# Designing a minibinder for ribosomal protein bL25

The target is large ribosomal subunit protein bL25 from Bacillota, possibly a single domain of it.

Target sequence: MANFQLAVETREARGTALAKEMRRKQLIPAVVYGSGQPAVPIAVERRELEKALAAGSSLIDLNVGDGTKTVIVREVQYEPAKGSILHVDFYEVAMDQKLEIVVPIRVVNEDSRPNDGGVVATLMWEVTVECLPTDIPEAIDVDVQNLEMGSSIAVKDLTLPKGVEVLADPEEVIVKVDAPAAAEQPAEAEEEGEAEAAQEGETAEA

Starting binder: GYYYGEPLTAEEHIELMTSIIENGDEEAEEVFAYHFAKAVEAEDDETINALWDLAYEKGDPKYFSLLFTQMYYALN

This is the structural model for those sequences.
């Protein structure tokens, strides 16, 4: 098991003094809860939390005093202007029980498509799956290398890792290839796509 | 109302937080933000601890999100 290890502190004290201490020590407030369990307030060092989130692991082992809790990230709140982490909700998982989790969809081999003038348009960036904690994929890869202009890939067309079931409408389109808006020039437009190479850089937020 | 000039009690803060989250009370959001910031500035731990205890009792991410977001703004 290659879960990210994250040391955390439980907090018995609360109030303004604790909040000021956490700010001074660069600690992020967080909570751990599970099905039918009372919430446990914790504190996590900002740099370590950022490493855990960037590592791409779905499972995190929270080292809490003399014990360990295996969790997933349920929610992260970010400050709107700078994107600083304000708090994190962790959800404790049981390794022998299936769970529903949202995983990212990753479009791969876009740059290996033939030069047909088509533009890859992603319509779904994440999908809910059901699986055991040990089977949680980092992402669902969607290979568009052979996707022709005018064609699409829907949820039903996904190649899923073993043990993973998708909980979405099978007919929902994930990605398609559209004709370019400036297609008055039938020759391969060499640099038109460079300005649009950052299409997956936008957040889900409109 | 209680949001003019006088500090709110811990119970009144609880009512605002609950109304925001349980009832979608948009009018209470600005009132809560104002008074919560005043409570933090005054180091009114009776109020802050009461809100903290409420969030823990509810065990609901919406309560934690509101509490810690407002704490962040009040301390910065």
């Amino acid at each position: 098991m290659a879960n990210f290890q994250l040391a955390v502190e439980t907090r018995e004290a609360r109030g303004t003094a604790l909040a000021k201490e956490m700010r001074r020590k660069q600690l992020i407030p967080a909570v751990v809860y599970g099905s039918g369990q009372p919430a446990v307030p914790i504190a996590v060092e900002r740099r370590e939390l950022e490493k855990a989130l960037a590592a791409g692991s779905s499972l995190i082992d929270l080292n809490v005093g003399d014990g360990t809790k295996t969790v997933i990230v349920r929610e992260v709140q970010y400050e709107p202007a700078k994107g600083s982490i304000l708090h994190v909700d962790f959800y404790e998982v049981a390794m022998d029980q299936k769970l529903e989790i949202v995983v990212p969809i990753r479009v791969v081999n876009e740059d290996s498509r033939p030069n047909d003038g088509g533009v890859v348009a992603t319509l779904m960036w994440e999908v809910t799956v059901e699986c055991l904690p040990t089977d949680i994929p980092e992402a669902i890869d969607v290979d568009v290398q052979n996707l022709e202009m005018g064609s699409s890939i829907a949820v039903k067309d996904l190649t899923l890792p073993k043990g993973v079931e998708v909980l979405a409408d099978p007919e929902e389109v994930i990605v398609k290839v559209d004709a370019p808006a400036a297609a008055e020039q039938p020759a391969e437009a060499e640099e038109e796509g460079e300005a649009e190479a950052a299409q997956e850089g936008e957040t889900a937020e409109a | 109302g209680y949001y003019y000039g006088e500090p709110l009690t811990a119970e009144e803060h609880i009512e605002l937080m609950t109304s925001i989250i349980e009832n979608g009370d948009e009018e209470a959001e600005e009132v809560f933000a104002y008074h919560f910031a005043k409570a933090v500035e005054a180091e009114d731990d009776e109020t802050i601890n009461a809100l903290w205890d409420l969030a823990y009792e509810k065990g609901d991410p919406k309560y934690f999100s509101l509490l810690f977001t407002q704490m962040y703004y009040a301390l910065n």

All structures and binding effects here are predictions from modelled interfaces, not measurements.

## The face of binder helix 4

What does F68K do in the binder's helix 4?

Prediction: The design ranks below the starting baseline. F68 rests against target strand residues P29 and H87, whereas the lysine variant cannot be placed reliably. A flexible, charged chain probably substitutes poorly for the ring.

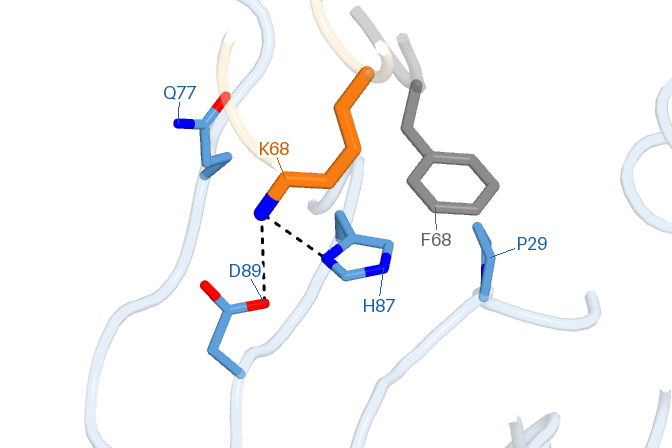
F68K near target P29, Q77, H87 and D89, with the old side chain gray, the new one orange and target residues blue. Dashes in these pictures mark polar contacts in a single prediction; the text follows the consensus of the predictions, so the two can differ.

How does proline fare there, in F68P?

Prediction: Affinity is expected to fall. Again no dependable pose emerges. Proline removes the ring and may also distort the helix.

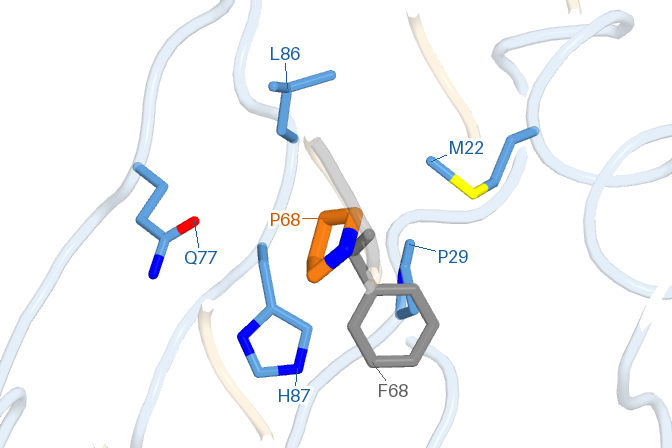
F68P with target P29, L86 and H87.

What about M71F, a turn farther along?

Prediction: This design ranks far higher and becomes the baseline. M71 touches only target A19, while F71 also reaches T16 in the same target helix, plausibly because a broad ring covers more of that surface. Elsewhere, binder G59 gains a backbone hydrogen bond with target A39, and binder P61 meets target V31 and A39.

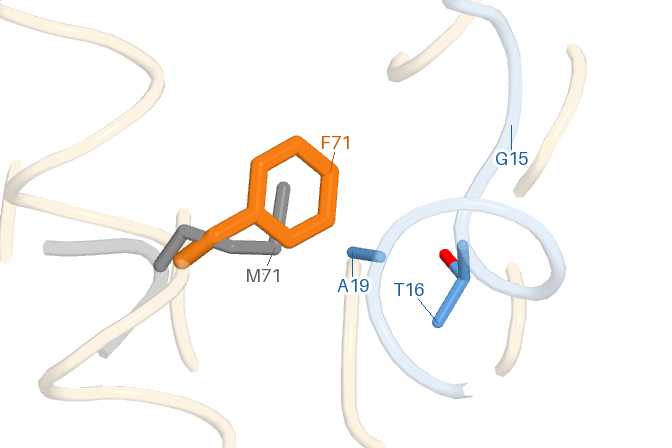
M71F beside target G15, T16 and A19.

With F71 in place, how does F68V behave?

Prediction: A weaker binder is expected. In this baseline, F68 contacts target P29, A30 and H87. Valine misses A30, suggesting that it is too small, and new hydrogen bonds from binder S65 and T69 to target Q77 do not rescue the design.

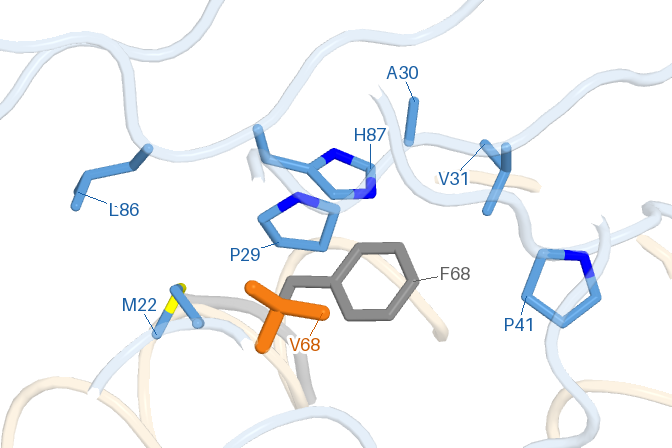
F68V with target P29, A30 and H87.

And leucine, in F68L?

Prediction: It ranks lower, so F68 stays. Leucine likewise keeps target P29 and H87 but loses A30. Hydrophobicity alone seems insufficient here.

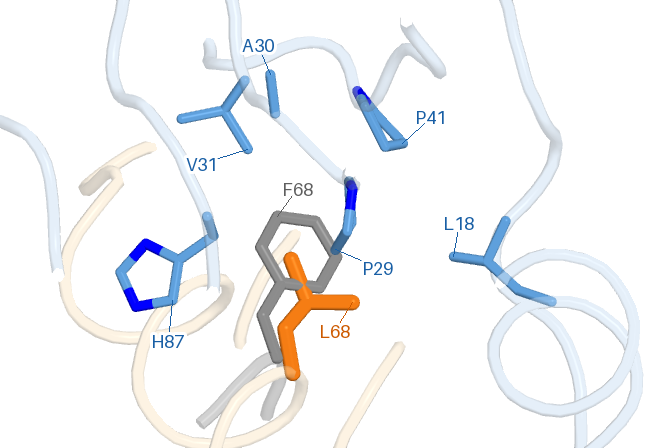
F68L with target P29, A30 and H87.

## Binder helices 3 and 4 along the target's loops and strands

What follows from Y56E in helix 3?

Prediction: The mutation is tolerated, with essentially no change, and is not kept. Y56 lies against target E12 and P41 and hydrogen-bonds to the backbone of A13, while glutamate only grazes target R14. Those tyrosine contacts appear dispensable, or perhaps a negative charge near the arginine compensates.

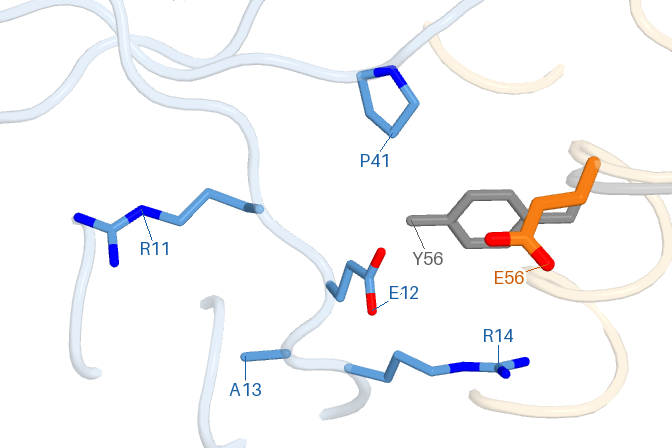
Y56E near target E12, A13, R14 and P41.

What if W52F in helix 3 is paired with F68Y?

Prediction: The pair brings a large predicted loss. W52 covers target loop residues A13 and R14, but the smaller phenylalanine finds no lasting contact. Y68 retains target P29 and H87 without A30. Either mutation, or both, could be responsible.

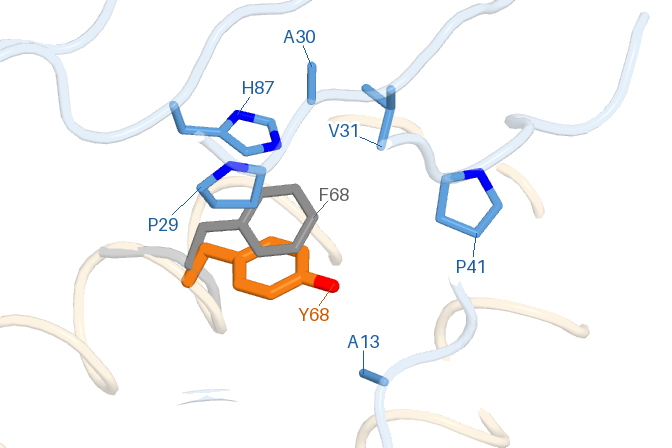
F68Y with target P29, A30 and H87.

How do D45V in helix 3 and F64T in helix 4 act together?

Prediction: The design ranks far lower. D45 hydrogen-bonds to the side chain and backbone of target T16, which valine's side chain cannot do. F64 sits on target V31, A39 and P41, a nonpolar patch that threonine probably covers poorly. The variant has no trustworthy pose, and the two effects cannot be separated.

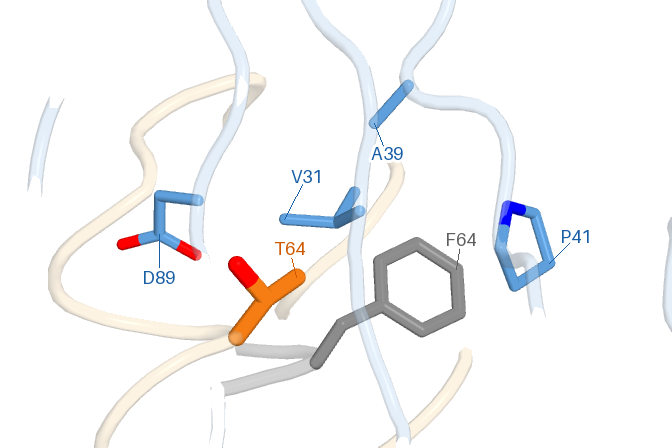
F64T near target V31, A39 and P41.

What does F64Q do on its own?

Prediction: It is expected to be severely damaging, so the M71F baseline stands. The binding arrangement again becomes uncertain. This single mutation implicates position 64 directly, suggesting that a polar amide is ill suited to the target's nonpolar patch.

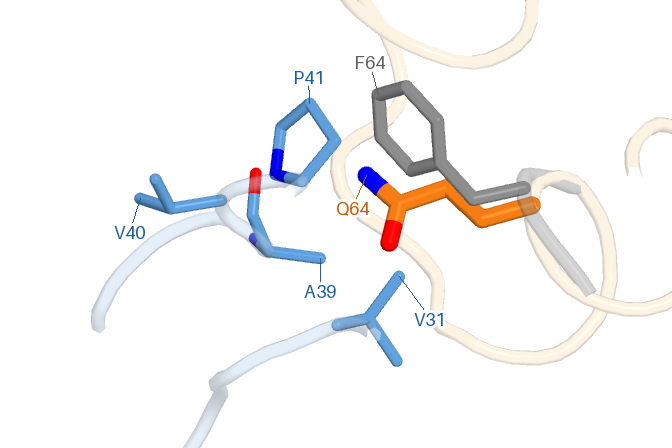
F64Q, laid onto the earlier design's pose, with target V31, A39 and P41.

## Binder loops and helix 4

How do two loop mutations, G5E and E43D, affect the design?

Prediction: Computed affinity rises, and both join the baseline. Binder position 5 has no persistent target contact before or after. The shorter D43 preserves the salt bridge to target K20. Binder W52 gains a hydrogen bond to target G15's backbone, while binder D45 loses one to T16's. These shifts do not clearly explain the gain, and neither mutation can be credited alone.

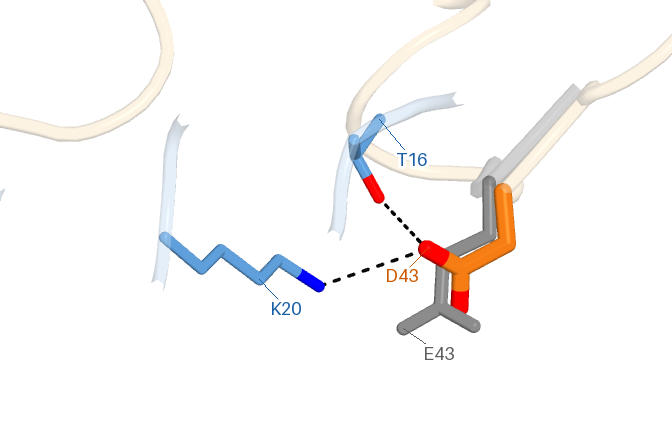
E43D beside target T16 and K20.

What does F68L do on this baseline?

Prediction: The expected binder is much weaker. F68 now spans target P29, A30, V31 and H87, and leucine holds only P29 and H87. Binder G59 and P61 also let go of target A39. The ring may help seat the whole end of helix 4.

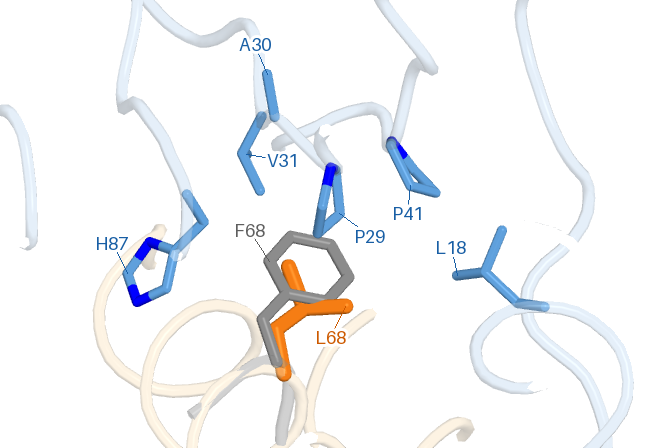
F68L with target P29, A30, V31 and H87.

What if F64W accompanies F68L?

Prediction: This design ranks far below the baseline. Despite its size, W64 loses target A39, keeping V31 and P41. L68 reaches target P29, A30 and H87 but not V31. Since F68L alone already fares poorly, tryptophan's own effect is unclear, beyond failing to rescue it.

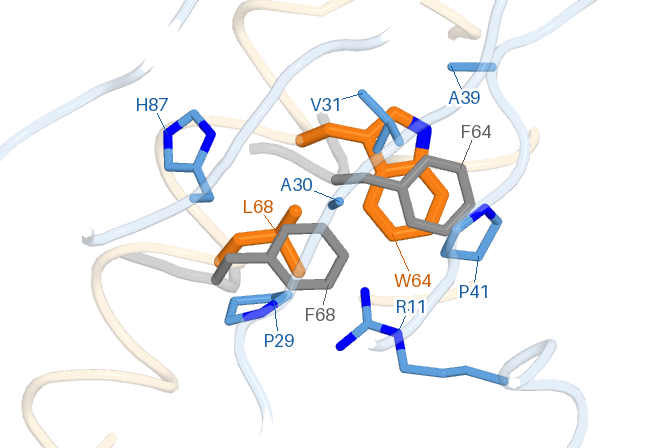
F64W and F68L with target P29, A30, V31, A39, P41 and H87.

How does a different ring behave, in F71H?

Prediction: Modelled affinity falls sharply. Histidine keeps target A19 but loses T16, and the salt bridge between binder D43 and target K20 disappears. Taken with methionine, this suggests that the site prefers a broad, nonpolar ring.

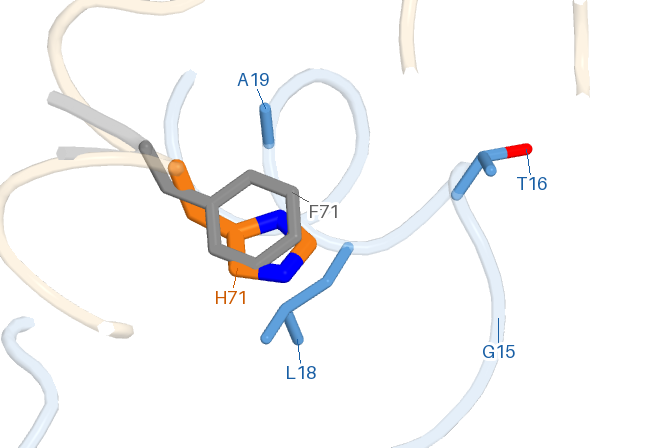
F71H beside target T16 and A19.

## Around the central helix pair

What comes of combining D43N in the loop with Y56I in helix 3?

Prediction: The result is a predicted loss, and neither is kept. Neutral N43 trades the salt bridge for hydrogen bonds to target T16 and K20. I56 gives up the tyrosine's contacts with target A13 and P41. Because Y56E is tolerated on an earlier baseline, the missing charge is a reasonable suspect, though isoleucine could also contribute.

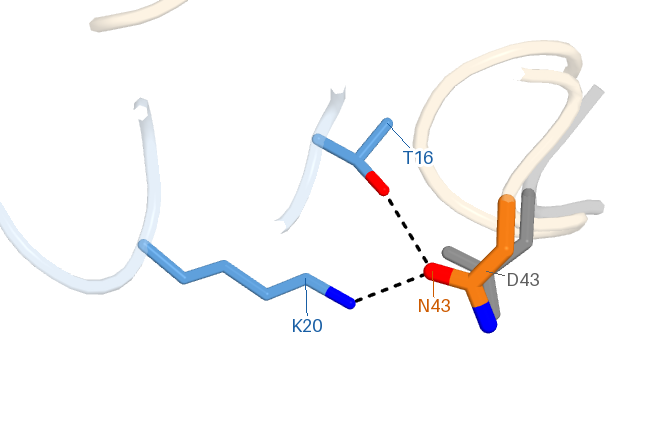
D43N beside target T16 and K20.

What does H13F do in the binder's helix 1?

Prediction: It is expected to be advantageous and becomes the baseline. Neither side chain stays in touch with the target. Binder D45 gains contact with target G15, and binder P61 loses target V31, which hardly explains the outcome. Better packing within the binder is one untested possibility.

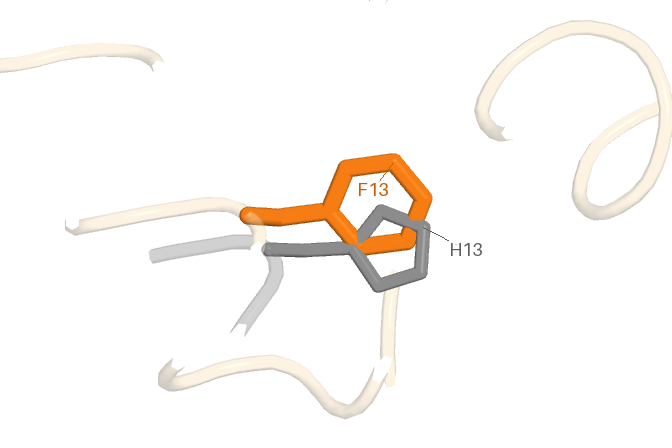
H13F, with no target residue close enough to be drawn.

## What the predictions favor on bL25

The best design carries G5E, H13F, E43D and M71F. It ranks far above the start, with a confidently modelled interface.

Final binder: GYYYEEPLTAEEFIELMTSIIENGDEEAEEVFAYHFAKAVEADDDETINALWDLAYEKGDPKYFSLLFTQFYYALN

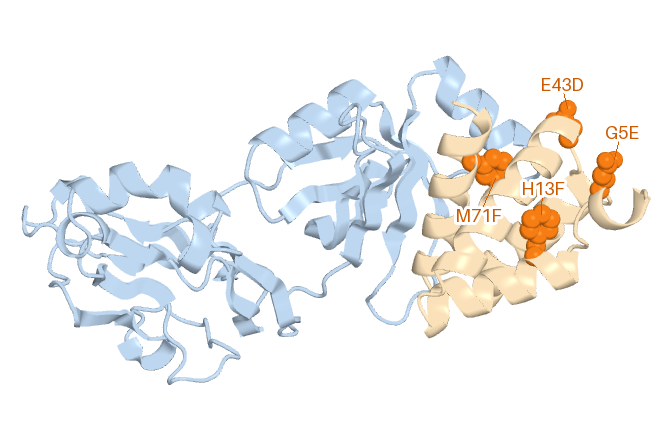
The final complex, with the target pale blue, the binder pale orange and the changed side chains as orange spheres.

The predictions favor three phenylalanines along binder helix 4: F64 on target V31, A39 and P41; F68 on target P29, A30 and H87; and F71 on target T16 and A19.

With less certainty, because they change only in paired mutations, they favor an acidic residue at binder position 43 facing target K20, a hydrogen-bonding D45 by target T16, and W52 along the target's A13–G15 loop. Binder position 56 accepts tyrosine or glutamate. E5 and F13 belong to improved designs without steadily touching the target.

The predicted substitutions to avoid are glutamine at binder position 64; lysine, proline or aliphatic side chains at 68; and histidine at 71. At all three positions, the modelled interface does best with phenylalanine's flat, nonpolar ring.